# Mutating a nanobody against YpeB

The target is the uncharacterized protein YpeB from Escherichia coli O157:H7.

Target sequence: MEKEQLIEIANTIMPFGKYKGRRLIDLPEEYLLWFARKDEFPAGKLGELMQITLLIKTEGLTQLVQPLKRPL

Starting nanobody, numbered sequentially along the chain: EVQLVESGGGLVQPGGSLTLSCAASGSFSDSLVDAWYRQAPGKKRELVAGIDQNGGIKYMDSVKGRFTISRDNAKNSVYLQMNSLRAEDTAVYYCAALLRPIDEGTQFYWGQGTLVTVSS

The predicted pose of the binder on its target:
Amino acid sequence: MEKEQLIEIANTIMPFGKYKGRRLIDLPEEYLLWFARKDEFPAGKLGELMQITLLIKTEGLTQLVQPLKRPL
Amino acid sequence: EVQLVESGGGLVQPGGSLTLSCAASGSFSDSLVDAWYRQAPGKKRELVAGIDQNGGIKYMDSVKGRFTISRDNAKNSVYLQMNSLRAEDTAVYYCAALLRPIDEGTQFYWGQGTLVTVSS
């Protein structure tokens, strides 16, 4: 059951690249689009969460995710 | 195949009420987000209301206090109660859901749209 994907997007930290250290929900949409255009999202769970993050951003739903952030 | 089926659109006088319904069918996990969007002629499609799997809700400013989004998880259905309707609420309303089909990745799904006309 994947009930926690929104919570994960709010709280998972990007582990590499230009925006290493940011929560996935805080990655720029253009950065996520770059992965999408190249079909280069990371394999596995990180890539899945990044794709969902892109969908949330392009459809204007980011405000639903912001309250799910937890202190790190 | 995941399918969203909308109902409840129509013609209503200003000040009237309508309830839009959206039923999701197919094999999928619970929706992460359910939402209603609308598009008036000559305008960009815009988010009207969204509800997430944790009960978080967002409304656009112009509909706050008049519209209520709700979800019935047992029926996989989402509703938009629209009260105090105004002429500017006239649009095609689209149901949308962010959900995961059983053997696919999480995707965004759209209904075909239902027309709401507010006119005297």

Every structure and every effect on binding described here is a computational prediction rather than a measurement.

## 1. Q53F+T106V

Q53F+T106V is likely a wash. In the binder's CDR2, phenylalanine gives up glutamine's hydrogen bond to the backbone of target K3, but stays against that residue and reaches target L6 and I7. In CDR3, valine keeps threonine's contact with target I52 but lacks the hydroxyl that bonds to target Q5. A gain and a loss may be cancelling. The starting nanobody remains the parent sequence, on which the next mutant is built.

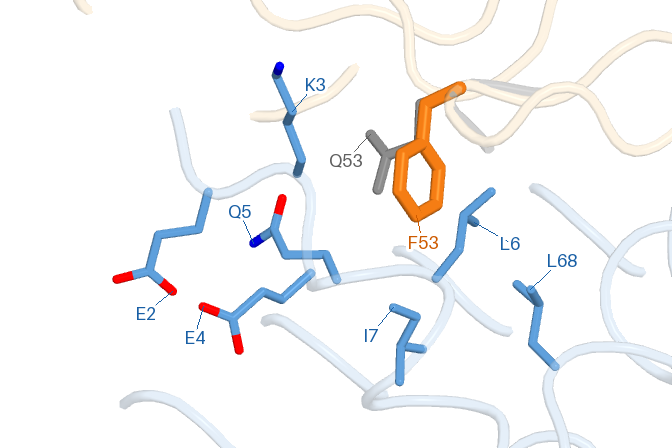
Q53F beside target K3, L6 and I7, with the old side chain gray, the new one orange and target residues blue. The close-ups each come from a single predicted structure, whose polar contacts are dashed; the text counts only contacts that most of the models share.

## 2. Q53F+I57L+F108M

What Q53F+I57L+F108M produces is far tighter predicted binding. Binder F53 lies against target K3, L6, I7 and L68, a largely nonpolar patch that should suit an aromatic ring. Binder residue 57 only grazes target L64 before and after, while M108 in CDR3 keeps phenylalanine's contact with target E59 and loses target L61.

Unlike the previous mutant, this one combines F53 with an intact T106, but no single mutation can take the credit. All three are carried into the new parent sequence.

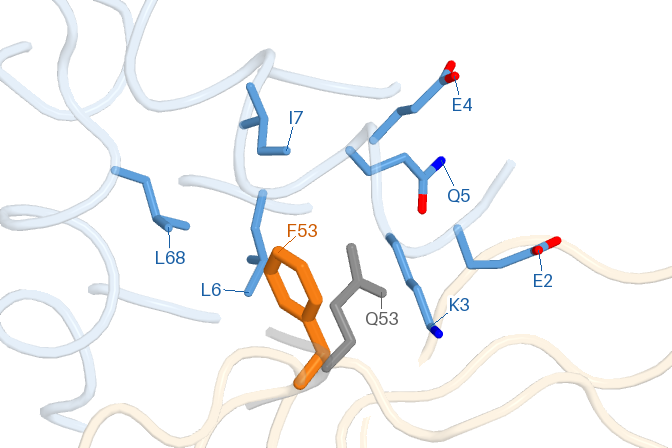
Q53F among target K3, L6, I7 and L68.

## 3. D30W+G50F+M108I

D30W+G50F+M108I is predicted to weaken binding greatly. In the parent sequence, D30 in CDR1 forms a salt bridge with target K3, G50 in CDR2 brushes target L64, and M108 rests on target E59. The mutant cannot be placed reliably on the target, so there are no new contacts to interpret. Losing a charge pair or forcing a ring into glycine's space could be responsible, as could the branched side chain at 108. None of the mutations is kept.

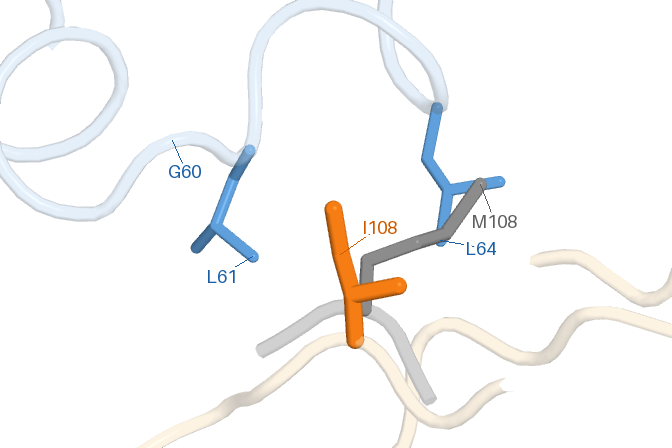
M108I near target G60, L61 and L64, with the old binder laid onto the new pose.

## 4. L32W

Taken on its own, L32W appears to disfavor binding strongly in the prediction. This CDR1 leucine sits against E2, K3 and L6 in the target's first helix. Tryptophan keeps those neighbors and adds target Q5 and I52, but its surroundings shift: binder D30 loses its salt bridge with target K3, and binder F53 leaves target L68. Although other contacts form, the large ring probably disturbs the fit. The parent sequence keeps leucine.

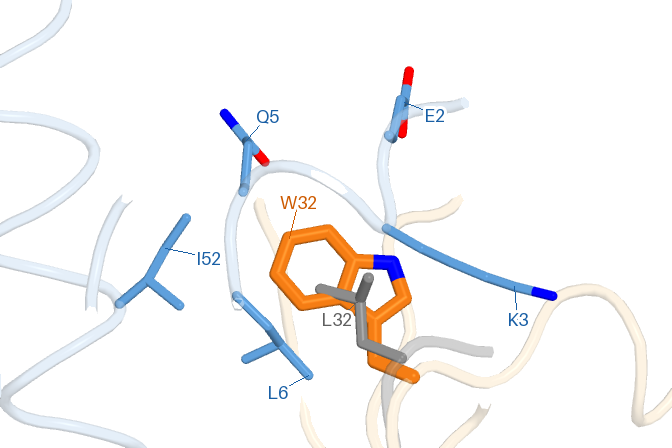
L32W with target E2, K3, Q5, L6 and I52.

## 5. F53W

The F53W mutant, set against the parent sequence, is predicted to be a far weaker binder. Tryptophan still covers target K3, L6 and I7 and adds a hydrogen bond to the K3 backbone. However, it loses target L68, and the salt bridge between binder R45 and target E59 disappears. The larger ring may alter how the nanobody sits, although these changes do not clearly account for so large a drop. F53 stays.

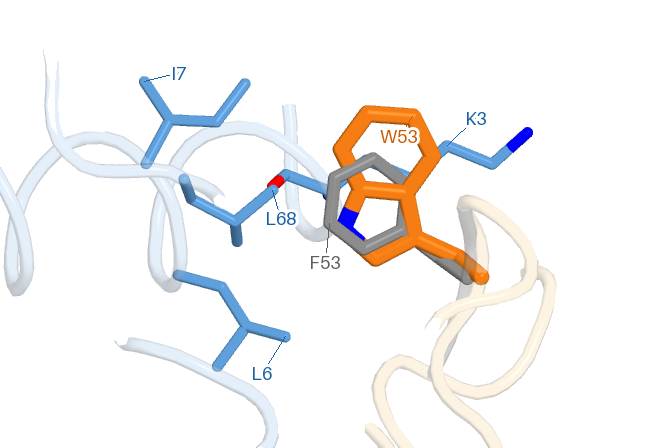
F53W beside target K3, L6, I7 and L68.

## 6. V33I+D52T

V33I+D52T is likely an improvement. In CDR1, isoleucine retains valine's contacts with target L61 and L64, and with its extra carbon also reaches target L6. In CDR2, an aspartate that only skims target L6 and L64 becomes a threonine settled against L64. Elsewhere, binder M108 gains target L61 while binder F53 loses target L68.

Adding nonpolar surface and removing a charge both make sense beside a cluster of leucines, though their contributions cannot be separated. Both mutations join the parent sequence.

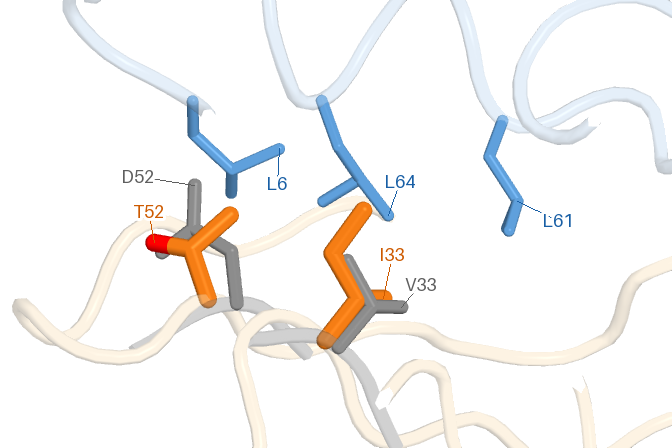
V33I+D52T with target L6, L61 and L64.

## 7. G56I

Where the target is concerned, G56I produces essentially unaltered binding in the model. The CDR2 glycine hardly meets target L64, whereas isoleucine extends to target P67 and L68. Meanwhile, binder L32 loses target E2 and binder M108 loses target L61, which may offset the new packing. The mutation is not carried forward.

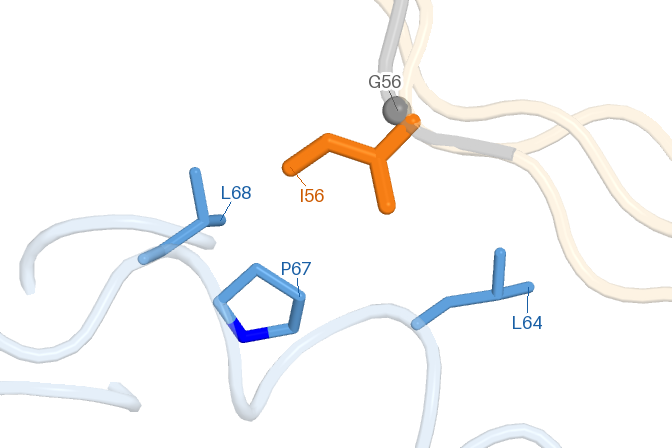
G56I near target L64, P67 and L68.

## 8. L57I

L57I is predicted to leave binding about the same. It restores the starting residue in CDR2, and either isomer makes only glancing contact with target L64. Binder S29, L32 and R100 lose contacts with target E2 at no evident cost. The reversal suggests that I57L contributed little to the gain in mutant 2. The parent sequence retains L57.

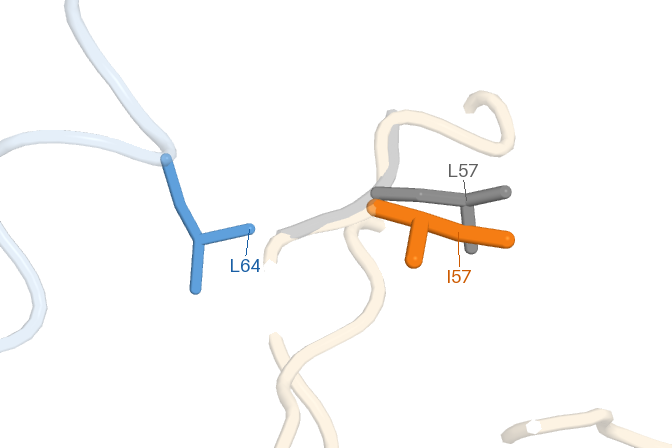
L57I beside target L64.

## 9. N54I

By itself, N54I appears binding-neutral in the prediction. Isoleucine turns this CDR2 position's faint contact with target L68 into proper packing, while binder S29 and L32 lose their hold on target E2. As with G56I, extra nonpolar contact near target L68 brings no net benefit, so N54 stays.

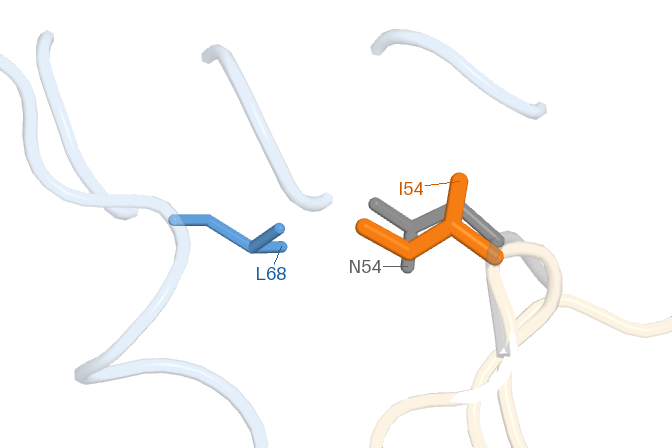
N54I beside target L68.

## 10. F53E+T106F+Q107I

Compared with the parent sequence, F53E+T106F+Q107I is a weaker predicted binder. Glutamate at binder position 53 keeps target K3 but abandons L6 and I7, plausibly because a carboxylate suits them poorly. In CDR3, F106 lies against target Q5 and I52 without threonine's hydrogen bond to Q5, and residue 107 goes from brushing target L55 to having no stable contact. Either the lost packing or the lost bond could matter, and the set is dropped.

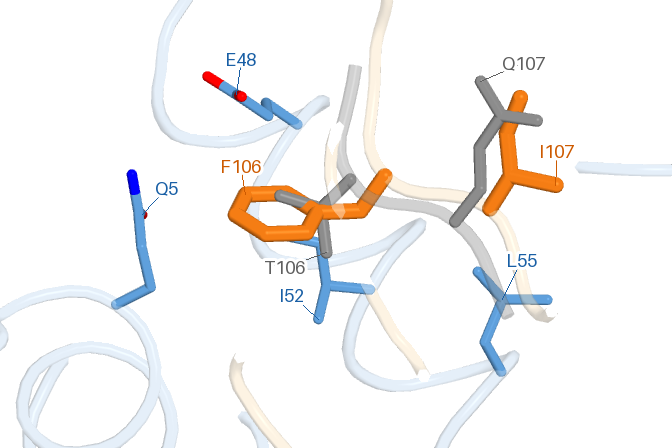
T106F+Q107I with target Q5, E48, I52 and L55.

## 11. S29K+L57W

S29K+L57W likely makes no real difference. Lysine in CDR1 might seem a natural partner for target E2, but it only rests against that residue and loses serine's hydrogen bond. Binder D30 gains a backbone hydrogen bond to target E2 while bringing like charges close together. At binder position 57, even tryptophan scarcely reaches target L64. The parent sequence is unchanged.

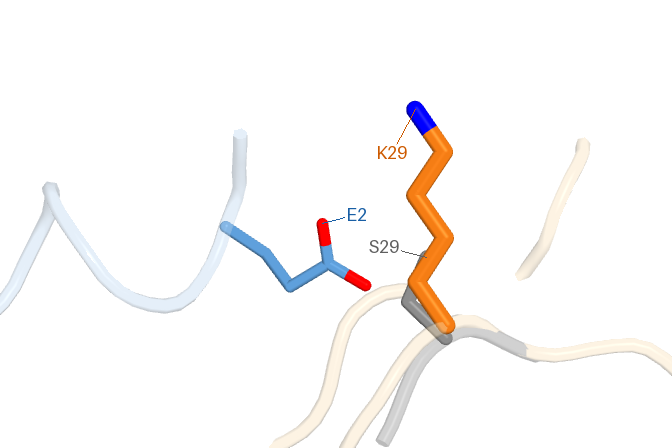
S29K beside target E2.

## 12. L32W+G56I+L98M

What L32W+G56I+L98M produces is weaker computed binding. Each new side chain touches more of the target. Binder W32 adds target Q5 and I52, binder I56 reaches target P67 and L68, and M98 in CDR3 extends leucine's contact with target I56 to L6, I52 and L55.

However, the hydrogen bonds from binder S29 to target E2 and from binder T106 to target Q5 both disappear. The added bulk may displace useful interactions, and none of it is retained.

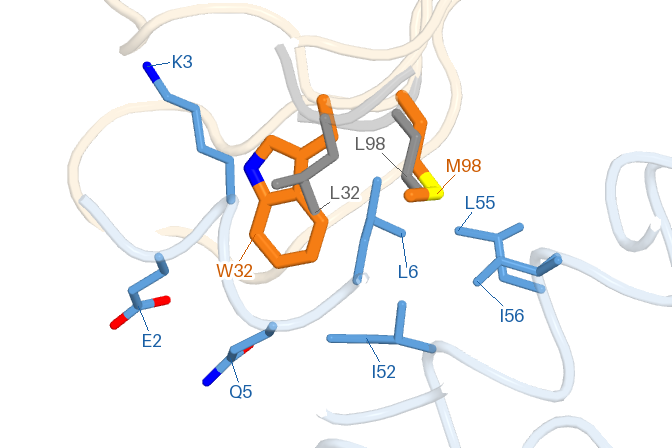
L32W+L98M among target E2, K3, Q5, L6, I52, L55 and I56.

## 13. S29Y

S29Y is predicted to strengthen binding slightly. Tyrosine gives up serine's hydrogen bond to target E2 but remains packed against it, with no changes elsewhere. Its ring may offer a broader surface to the glutamate's carbon chain, though the contacts alone do not explain the gain. Y29 enters the parent sequence.

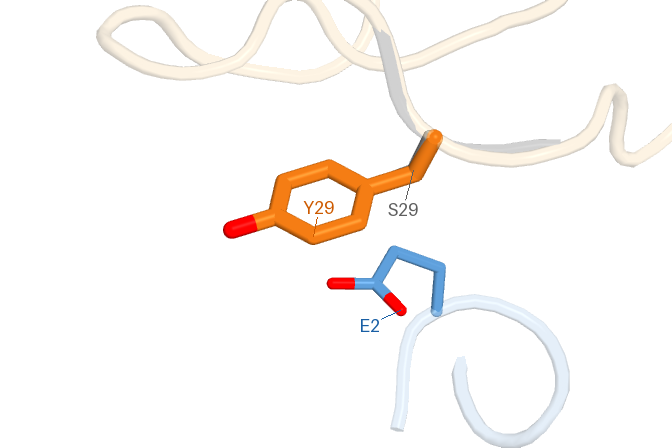
S29Y beside target E2.

## 14. L98M+T106V+Q107A

Taken as a set, L98M+T106V+Q107A appears to disfavor binding in the model. Within CDR3, M98 trades target I52 for L55 while keeping target I56, and residue 107 remains marginal. Binder V106 holds target I52 but loses the hydrogen bond to target Q5, which bonds to binder R100 instead.

The binder's framework residues Y37 and W110 also lose their packing against target E59, so the cost may extend beyond the mutated loop. The parent sequence stands.

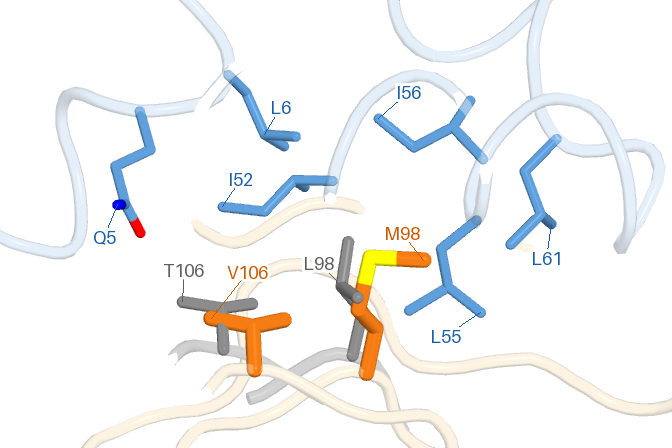
L98M+T106V with target Q5, I52, L55 and I56.

## 15. L32W

The L32W mutant, set against the current parent sequence, is predicted to bind more weakly. Tryptophan again adds target Q5 and I52, the same residues that binder T106 uses, and T106 loses its hydrogen bond. Binder Y29 exchanges packing on target E2 for a backbone hydrogen bond to target K3, and binder D30 approaches the like charge of E2. Crowding remains a plausible explanation, and leucine is kept.

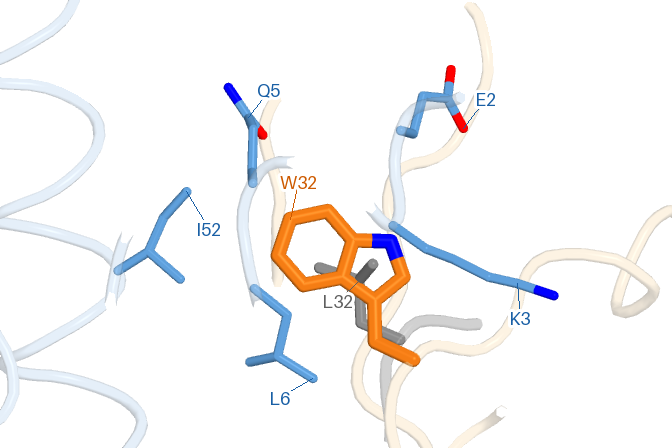
L32W among target E2, K3, Q5, L6 and I52.

## 16. Y29A+L32W+G56I

Y29A+L32W+G56I is likely a wash. Binder A29 nearly lets go of target E2, binder W32 spreads onto target Q5 and I52, and binder I56 picks up target P67 and L68. Binder T106 again loses its bond to target Q5.

Since L32W alone is a setback in this parent sequence, its companions seem to compensate. Alanine might make room in CDR1, or isoleucine might supply useful packing. With no net gain, the mutations are left behind.

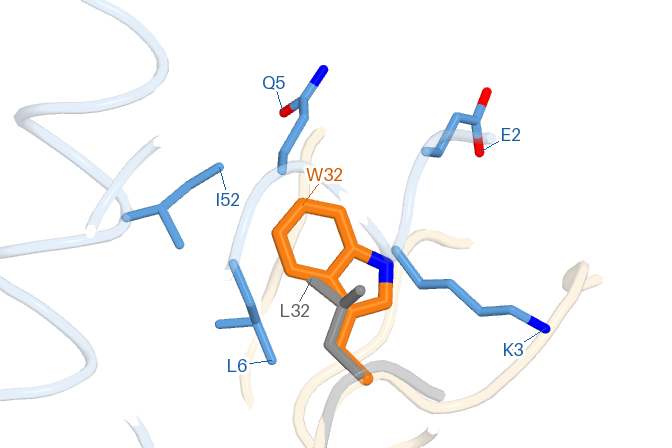
L32W alongside target E2, K3, Q5, L6 and I52.

## 17. L32W+L98M

L32W+L98M produces slightly weaker predicted binding. Binder W32 reaches target Q5 and I52, while residue 98 shifts from target I52 to L55. Binder R100 gains a hydrogen bond to target Q5, but binder Y29, Y37 and F53 lose packing on target E2, E59 and I7, respectively. The penalty is milder than for L32W alone, perhaps because flexible methionine accommodates the ring. Neither mutation is adopted.

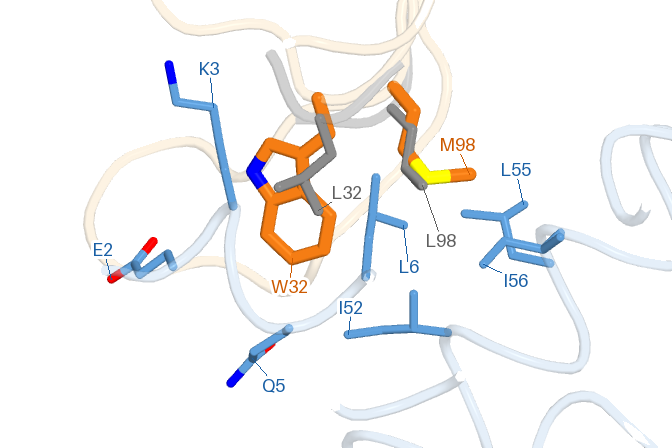
L32W+L98M with target E2, K3, Q5, L6, I52, L55 and I56.

## What this target wants from a binder

The best design is mutant 13, which carries S29Y+V33I+D52T+Q53F+I57L+F108M. Its interface is confidently modelled, and it is predicted to bind far better than the starting nanobody.

Final sequence: EVQLVESGGGLVQPGGSLTLSCAASGSFYDSLIDAWYRQAPGKKRELVAGITFNGGLKYMDSVKGRFTISRDNAKNSVYLQMNSLRAEDTAVYYCAALLRPIDEGTQMYWGQGTLVTVSS

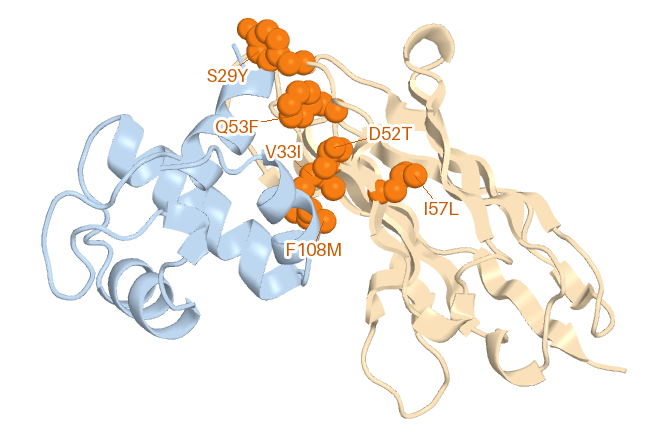
The final complex, with the target pale blue, the binder pale orange and side chains that differ from the start as orange spheres.

The predictions favor closely fitted, mostly nonpolar side chains against the target's helices. Binder L32 and F53 cover the stretch around target K3 and L6, while aliphatic I33 and small, uncharged T52 meet the cluster of target L6, L61 and L64. In CDR3, the favored design keeps leucine at 98 against target I52 and I56, and threonine at 106 to hydrogen-bond with target Q5. Binder M108, Y37 and W110 surround target E59, although their individual contributions are untested. Tyrosine at binder position 29 adds a little, while substitutions at 54, 56 and 57 offer little on their own.

The predictions argue against tryptophan at binder position 32 or 53. Less firmly, because the evidence comes from combined mutations, they also discourage a negative charge at 53, methionine at 98 and removal of the hydroxyl at 106. Overall, they favor side chains that fill the available space while leaving their neighbors' interactions intact.